Researcher: The target is a HIT family protein from Hyphomicrobiales.

Target sequence: MEIPPHFHVVETAGWLVNHRMNSALPGYLMIGSKTDTTDLSDLSVNALAEFGPLLARAQSALKQELNAQRVYIGRYGHTPGYPIHFHVIPIYDWVEELFWKDARYRLLANFAEGPGETATDGAELTLFVWREFCERAIPPPITGPSVSEAIQLLRDTMVFPAL

Starting minibinder: QQLIDRLTKDQAEIYLWQVRRRVRRANESGRVTIEIKVEYDPKRRILTITLKNSDGRTLTIIIEIKDGHQ

Structure prediction before any mutation:
């Protein structure tokens, strides 16, 4: 799938960093391989070498420019035929507040333990982000920069020299 | 008795992993014993997760598996 240029944040020889097209959560980034492979072992040495620094810069930019408290990084890949890509998800305090208010994601704690659990589960919060900000027709209201503003801020911060 | 609406397969696997993890932690606490039953109907694409705790309460979570990828 071709990603429209207005979602692009930064590009290296081996990778494209873009804002996730279907995310209403500002700063939700995808880091996708330009190589059409599905196995990490099939990536070139150069692509592999680029990835760590690129990922670190993406996380830092999300924390510094968008005020993310944490950054979740995940690779899924259950669906055959999709190129290698990583999700880089900014976790904002206001998102976590919405998550804790949503009883659907509190079912197990309420069933098993009651209100004593205070630690956010990263898997549950990731699911919350996907359902509420990537799949709902009307997502929750956004606090802070819009998606377009987030893209521009991240472009300005994640400058890579042309070579 | 709550429905986590519709999930892709990847999302459902993550949710199920979380359910199993929370059940394990609850059982390890010693305060409760929770049995878990997981059933998938591939024809209807419905994943059903049933939890029963030692006090007799049950929780049923029904997930429809939709097309999509993460």
């Amino acid at each position: 799938m071709e990603i429209p240029p207005h979602f692009h944040v930064v590009e290296t020889a081996g990778w494209l960093v873009n804002h996730r097209m279907n995310s209403a959560l500002p700063g939700y980034l995808m880091i996708g391989s330009k190589t059409d492979t599905t196995d990490l072992s099939d990536l070139s040495v150069n692509a592999l070498a680029e990835f760590g620094p690129l990922l670190a810069r993406a996380q830092s930019a999300l924390k510094q420019e968008l005020n993310a408290q944490r950054v979740y990084i995940g690779r899924y890949g259950h669906t055959p035929g999709y190129p290698i890509h990583f999700h880089v998800i900014p976790i904002y305090d206001w998102v976590e507040e919405l998550f804790w208010k949503d009883a659907r994601y509190r079912l197990l704690a309420n069933f098993a333990e009651g209100p004593g659990e205070t630690a956010t589960d990263g898997a549950e919060l990731t699911l919350f982000v996907w359902r509420e900000f990537c799949e709902r027709a009307i997502p929750p209201p956004i606090t802070g920069p819009s998606v377009s503003e987030a893209i521009q801020l991240l472009r300005d911060t994640m400058v890579f020299p042309a070579l | 008795q709550q429905l986590i609406d519709r999930l892709t397969k990847d999302q459902a696997e993550i949710y199920l992993w979380q359910v199993r993890r929370r059940v394990r932690r609850a059982n390890e606490s010693g305060r409760v014993t929770i049995e878990i039953k997981v059933e998938y109907d591939p024809k209807r694409r419905i994943l059903t997760i049933t939890l029963k705790n030692s006090d007799g309460r049950t929780l049923t979570i029904i997930i429809e598996i939709k097309d999509g990828h993460q």

The structures and binding effects discussed here, however plausible, are computed predictions rather than measurements.

What happens with D5W, in the binder's first strand?

Modeller: It ranks higher than the start. Aspartate forms a salt bridge with target R131, whereas tryptophan lies against that arginine and also reaches target R104 and Y105. An indole offers a broad face to arginine and aromatic side chains, which probably more than repays the lost charge pair. This variant becomes the reference, the best design so far, on which further mutations are made and judged.

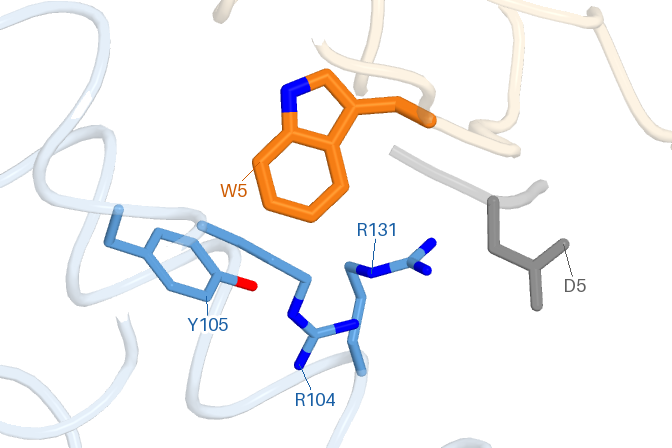
D5W beside target R104, Y105 and R131, with the old side chain in gray, the new one in orange and target residues in blue. Each close-up shows one of several predicted models, with close polar atoms joined by dashes; the text follows the consensus of the predictions, so the two can differ.

Researcher: How does R22M, in the binder's helix, compare?

Modeller: It is a large predicted loss. The arginine rests against target L108, A109 and D121 and makes salt bridges with E117, D121 and E124. Methionine keeps nonpolar contact, with target L108 and A112, but has no charge to offer the acidic cluster, which is the likely cost. Binder R21 picks up contact with target D121 without making up the difference. R22 stays.

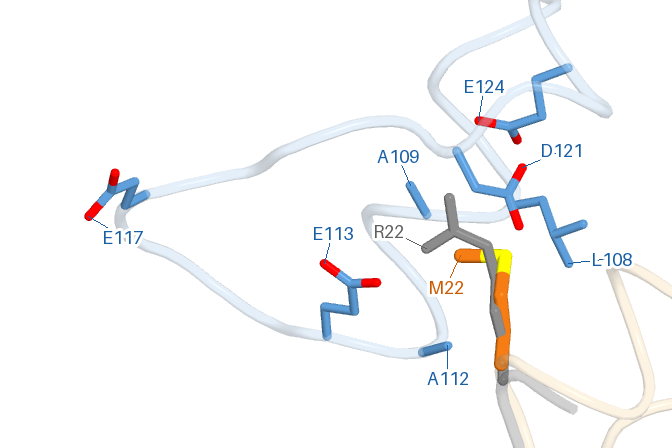
R22M with target L108, A109, A112 and the acidic E113, E117, D121 and E124.

Researcher: And L59E, on the fourth strand?

Modeller: That variant ranks far lower. Leucine sits against a hydrophobic patch formed by target L107, L108 and F111, and glutamate retains only F111. Placing a carboxylate there probably strips it of water without supplying a polar partner. Binder R22 also loses its contacts with target A109 and D121, including the salt bridge to the latter.

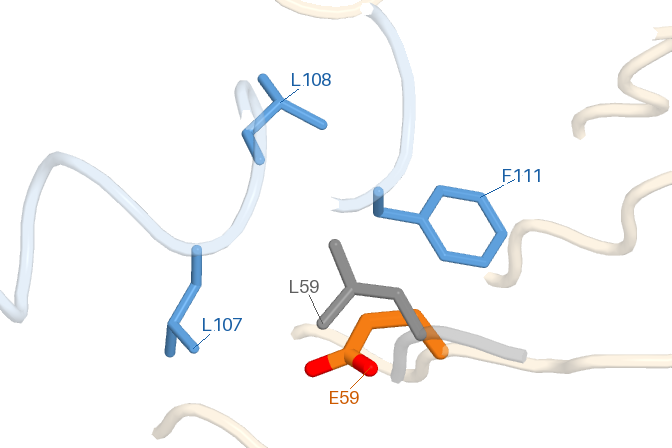
L59E next to target L107, L108 and F111.

Researcher: What does Q70V do at the binder's C-terminus?

Modeller: It brings a predicted gain and joins D5W in the reference. Glutamine hydrogen-bonds to target R20 and W130 and has backbone hydrogen bonds with H85 and H87. Valine gives these up, keeps the packing against target Y76 and W130, and leans on H87. A compact nonpolar group seems to suit these rings, and hydrogen bonds at a chain end may be worth little when water can replace them.

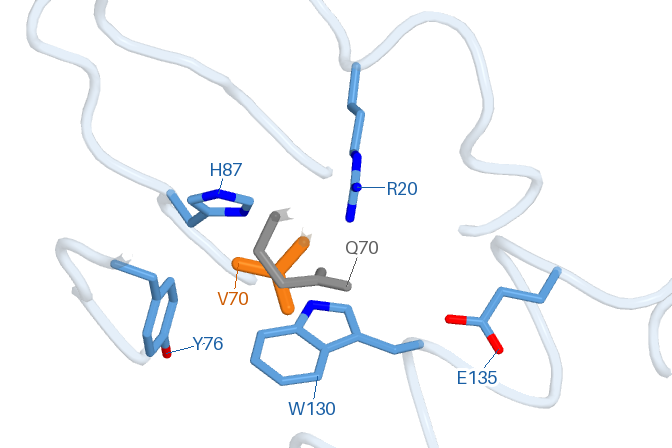
Q70V among target R20, Y76, H87, W130 and E135.

Researcher: What about K66S, in the loop leading to that terminus?

Modeller: It ranks lower. Lysine pairs with the carboxylate of target E135, while the short, neutral serine makes no lasting contact with the target. Binder K9 and D10 gain contact with target H78, and binder L59 with target L107, but these apparently do not compensate for the salt bridge.

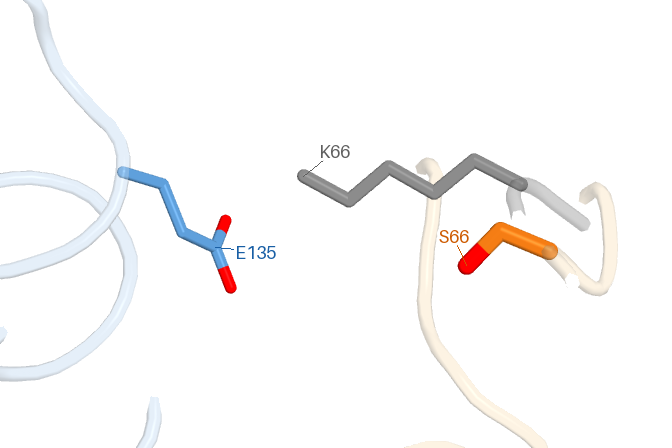
K66S near target E135.

Researcher: And a larger side chain there, K66Y?

Modeller: This is also a predicted loss. Tyrosine only grazes target R131 and E135, so the salt bridge again disappears with little in its place. Elsewhere, binder R57 comes away from target F111. With both a small and a large neutral residue falling behind, charge looks more important here than size.

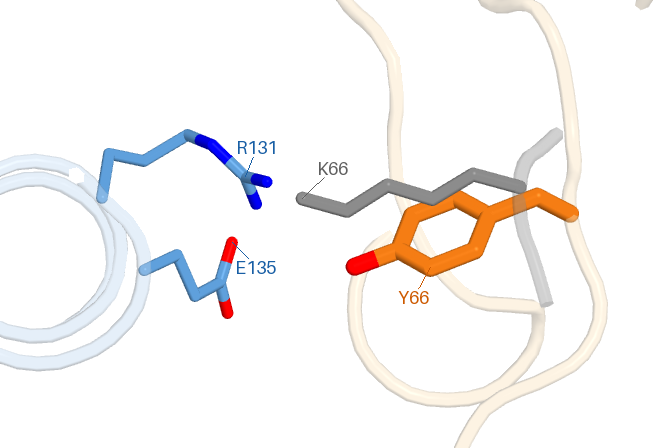
K66Y beside target R131 and E135.

Researcher: Back on the fourth strand, how does L59V fare?

Modeller: It ranks below the reference, in which leucine touches target L108 and F111. Valine touches L107 and F111 instead. It is still hydrophobic, but it is shorter and branches closer to the backbone, which may keep it from reaching target L108.

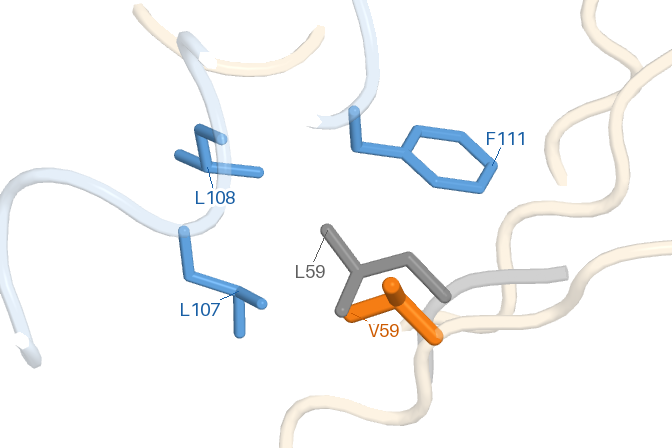
L59V with target L107, L108 and F111.

Researcher: What comes of R31K, in the loop after the helix?

Modeller: The ranking is essentially unchanged. Arginine only brushes target A112, E113 and G114, and lysine has no persistent contact. There seems to be little to lose at this edge of the interface, and the reference keeps R31.

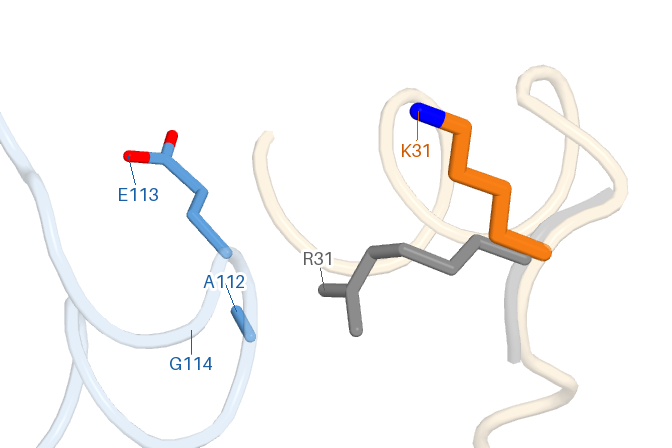
R31K near target A112, E113 and G114.

Researcher: What about Q11M, early in the helix?

Modeller: The prediction is a loss. Glutamine fits against target L127 and W130 while hydrogen-bonding to E135. Methionine touches all of these, plus target R131, but cannot donate that hydrogen bond. Binder Q18 also loses its hydrogen bond to target D121. Broader packing apparently does not replace a well-placed polar group here.

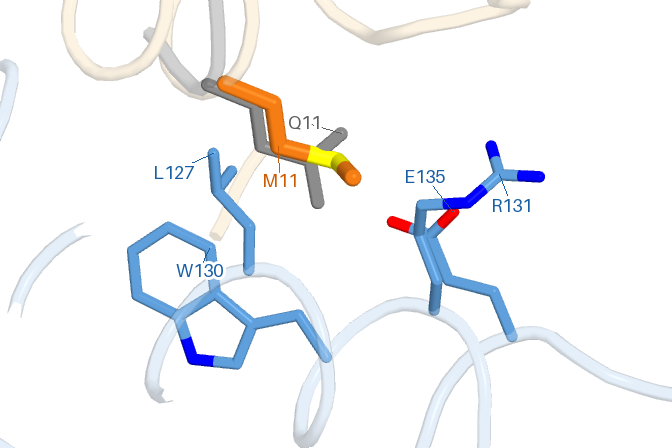
Q11M among target L127, W130, R131 and E135.

Researcher: How does K66E rank?

Modeller: Far lower. The salt bridge to target E135 gives way to a pair of negative charges close together. Binder D10 gains a hydrogen bond to target H78 and binder R21 a salt bridge to target D121, while binder R57 loses contact with target F111. Repulsion plausibly explains why this is worse than serine or tyrosine, which merely remove the attraction.

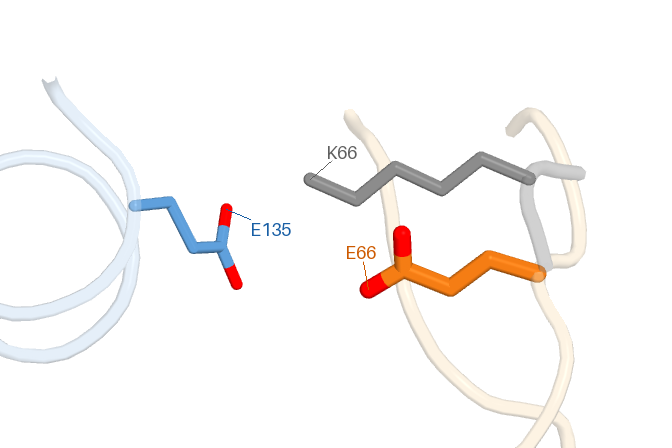
K66E next to target E135.

Researcher: And L59I?

Modeller: It comes out lower than the reference. Like valine, isoleucine holds on to target F111 and trades L108 for L107. New contacts elsewhere, binder Q18 against target E124 and a salt bridge from binder R21 to target D121, do not rescue it. Since isoleucine and leucine are the same size, the result points to shape: branching next to the backbone seems to fit this patch less well.

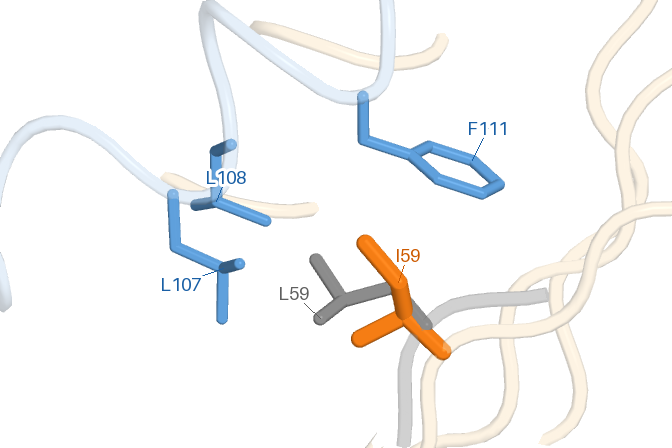
L59I beside target L107, L108 and F111.

Researcher: What is the effect of E35T, on the second strand?

Modeller: It ranks about level with the reference and is not carried forward. Neither glutamate nor threonine steadily engages the target, which probably explains the indifference. Binder A26 gains contact with target A112, to no evident benefit.

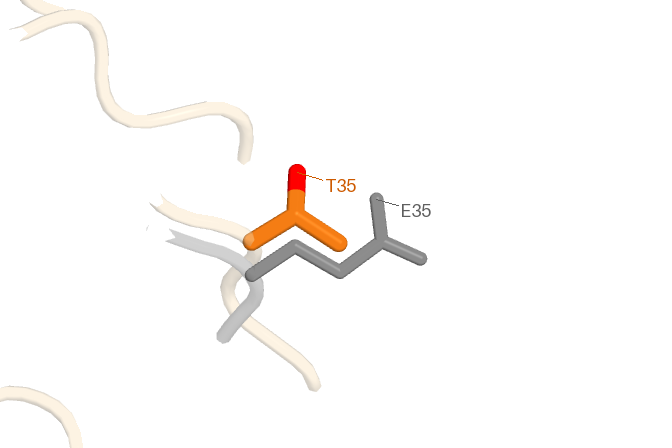
E35T, with no target residue close enough to be drawn.

Researcher: Returning to the helix, what does Q11H do?

Modeller: It produces a large predicted loss. Histidine keeps contact with target W130 but loses both the packing against L127 and the hydrogen bond to E135. Although it can form hydrogen bonds, its rigid ring presumably cannot put a donor where glutamine does. Methionine at least preserves the packing, which may be why its loss is smaller.

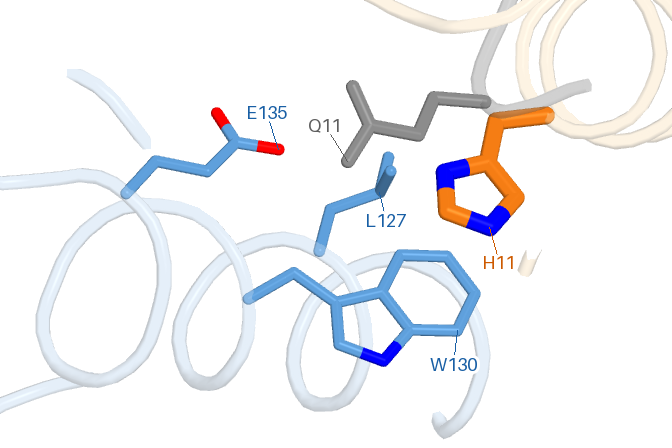
Q11H with target L127, W130 and E135.

Researcher: And K52L, on the third strand?

Modeller: There is no appreciable change in rank. Lysine makes only glancing contact with target F111, and leucine makes none that lasts. A more hydrophobic side chain is unlikely to help unless it meets the target, so the result fits the contacts. K52 remains.

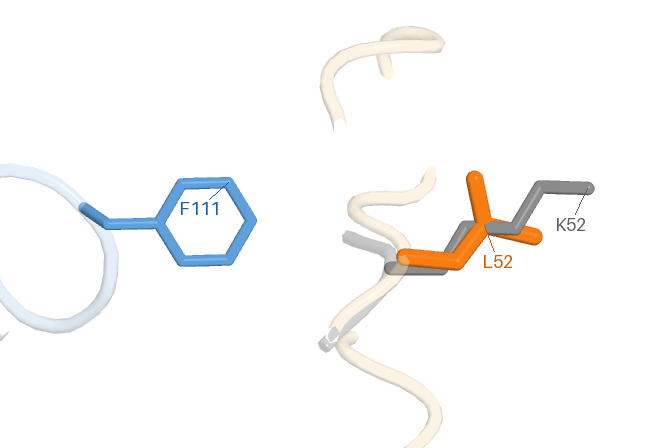
K52L near target F111.

Researcher: How does V70N compare at the terminus?

Modeller: It ranks lower. Asparagine makes a backbone hydrogen bond with target H85 and still touches W130, but gives up valine's contacts with Y76 and H87. Both glutamine and asparagine now trail valine, supporting the idea that this aromatic site prefers nonpolar packing to an amide.

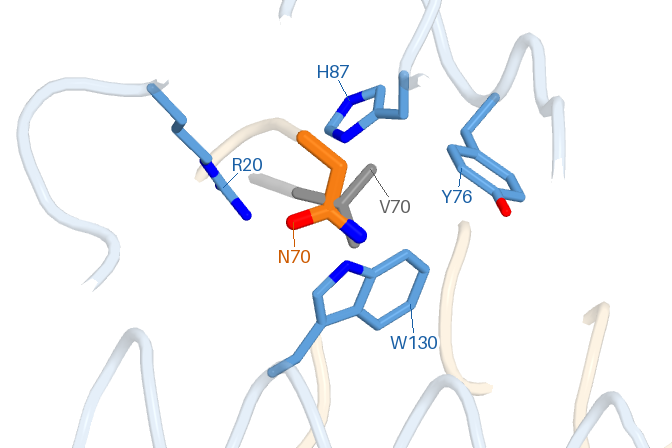
V70N among target R20, Y76, H87 and W130.

Researcher: What about N53R, on the third strand?

Modeller: That mutation is a predicted gain and enters the reference. Asparagine simply rests against target F111. Arginine keeps that contact and adds a hydrogen bond to the backbone of the same residue. Its long chain can lie along a ring while its tip reaches a carbonyl, which likely outweighs binder R57 losing its own contact with target F111.

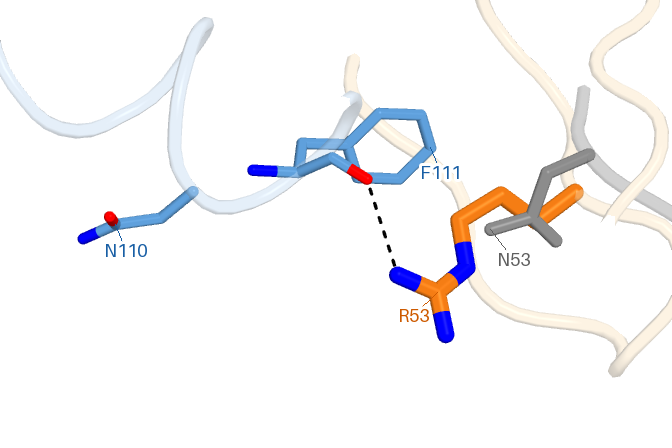
N53R beside target N110 and F111.

Researcher: What happens with Q18V, in the middle of the helix?

Modeller: The variant ranks higher and becomes the reference. Glutamine hydrogen-bonds to target D121 and touches D121 and A123, whereas valine sits against E124. Binder I14 also gains contact with target L127, and binder L59 with target L107. Valine's own contact does not readily explain the gain, but a smaller side chain may let the surrounding surfaces settle together.

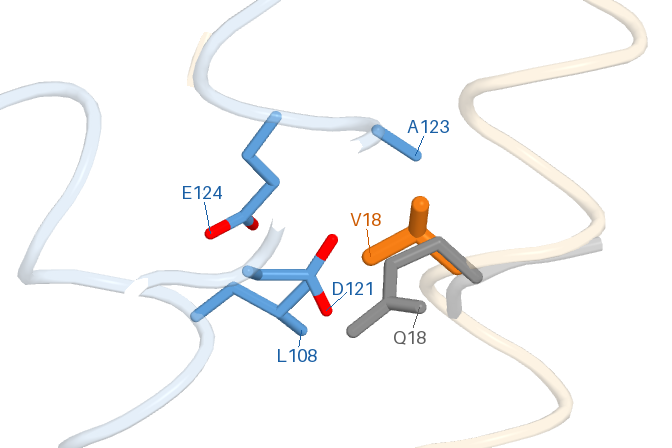
Q18V with target L108, D121, A123 and E124.

Researcher: And V18W at that same position?

Modeller: It ranks far below the reference. Tryptophan extends beyond target E124 to L108, D121 and A123, and hydrogen-bonds to D121. Meanwhile, binder W5 loses contact with target R104, binder I14 with target L127, and binder R25 loses its salt bridge to target E113. The bulky ring probably wedges the partners apart, gaining local contacts at the expense of others. V18 stays.

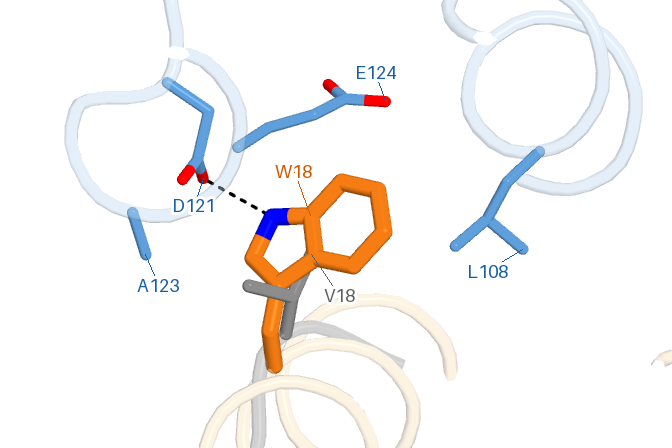
V18W among target L108, D121, A123 and E124.

Researcher: Which design ranks highest overall?

Modeller: The one carrying D5W, Q18V, N53R and Q70V. It ranks far higher than the start, and its interface is predicted with confidence.

Final sequence: QQLIWRLTKDQAEIYLWVVRRRVRRANESGRVTIEIKVEYDPKRRILTITLKRSDGRTLTIIIEIKDGHV

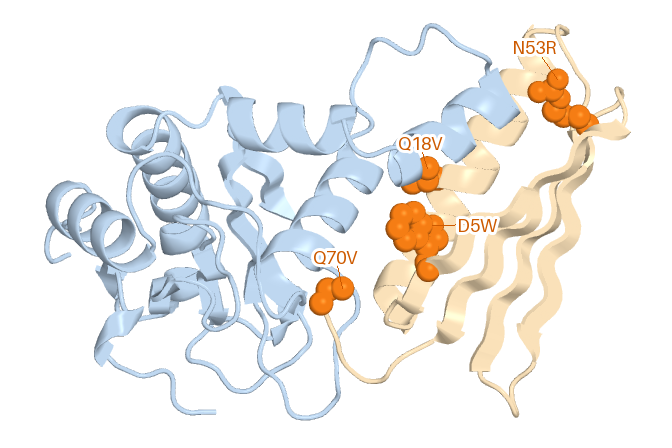
The whole final complex, with the target in pale blue, the binder in pale orange and the side chains that differ from the start as orange spheres.

Researcher: What does this target want from a binder?

Modeller: The predictions favor positive charge facing the target's acidic residues: arginine at binder position 22 for the cluster around E117, D121 and E124, and lysine at binder position 66 for E135. Binder R21 and R25 add salt bridges in the final model, though no variant tests them. Glutamine is preferred at position 11, where it combines a hydrogen bond to target E135 with packing against L127 and W130.

Elsewhere they favor side chains shaped to each patch. Binder W5 spreads over target R104, Y105 and R131, and binder L59 meets target L107, L108 and F111. Binder R53 both packs against target F111 and bonds to its backbone. Compact valines suit position 18, by target E124, and position 70, against target Y76 and W130.

They disfavor removing the positive charge at binder positions 22 or 66, and placing an acid at 59 or 66. They also count against valine or isoleucine at 59, methionine or histidine at 11, amides at 70, and a bulky ring at 18. The mutations at 31, 35 and 52 make little difference. A side chain that touches more of the target is not necessarily favored, so weigh its new contacts against those lost across the whole interface.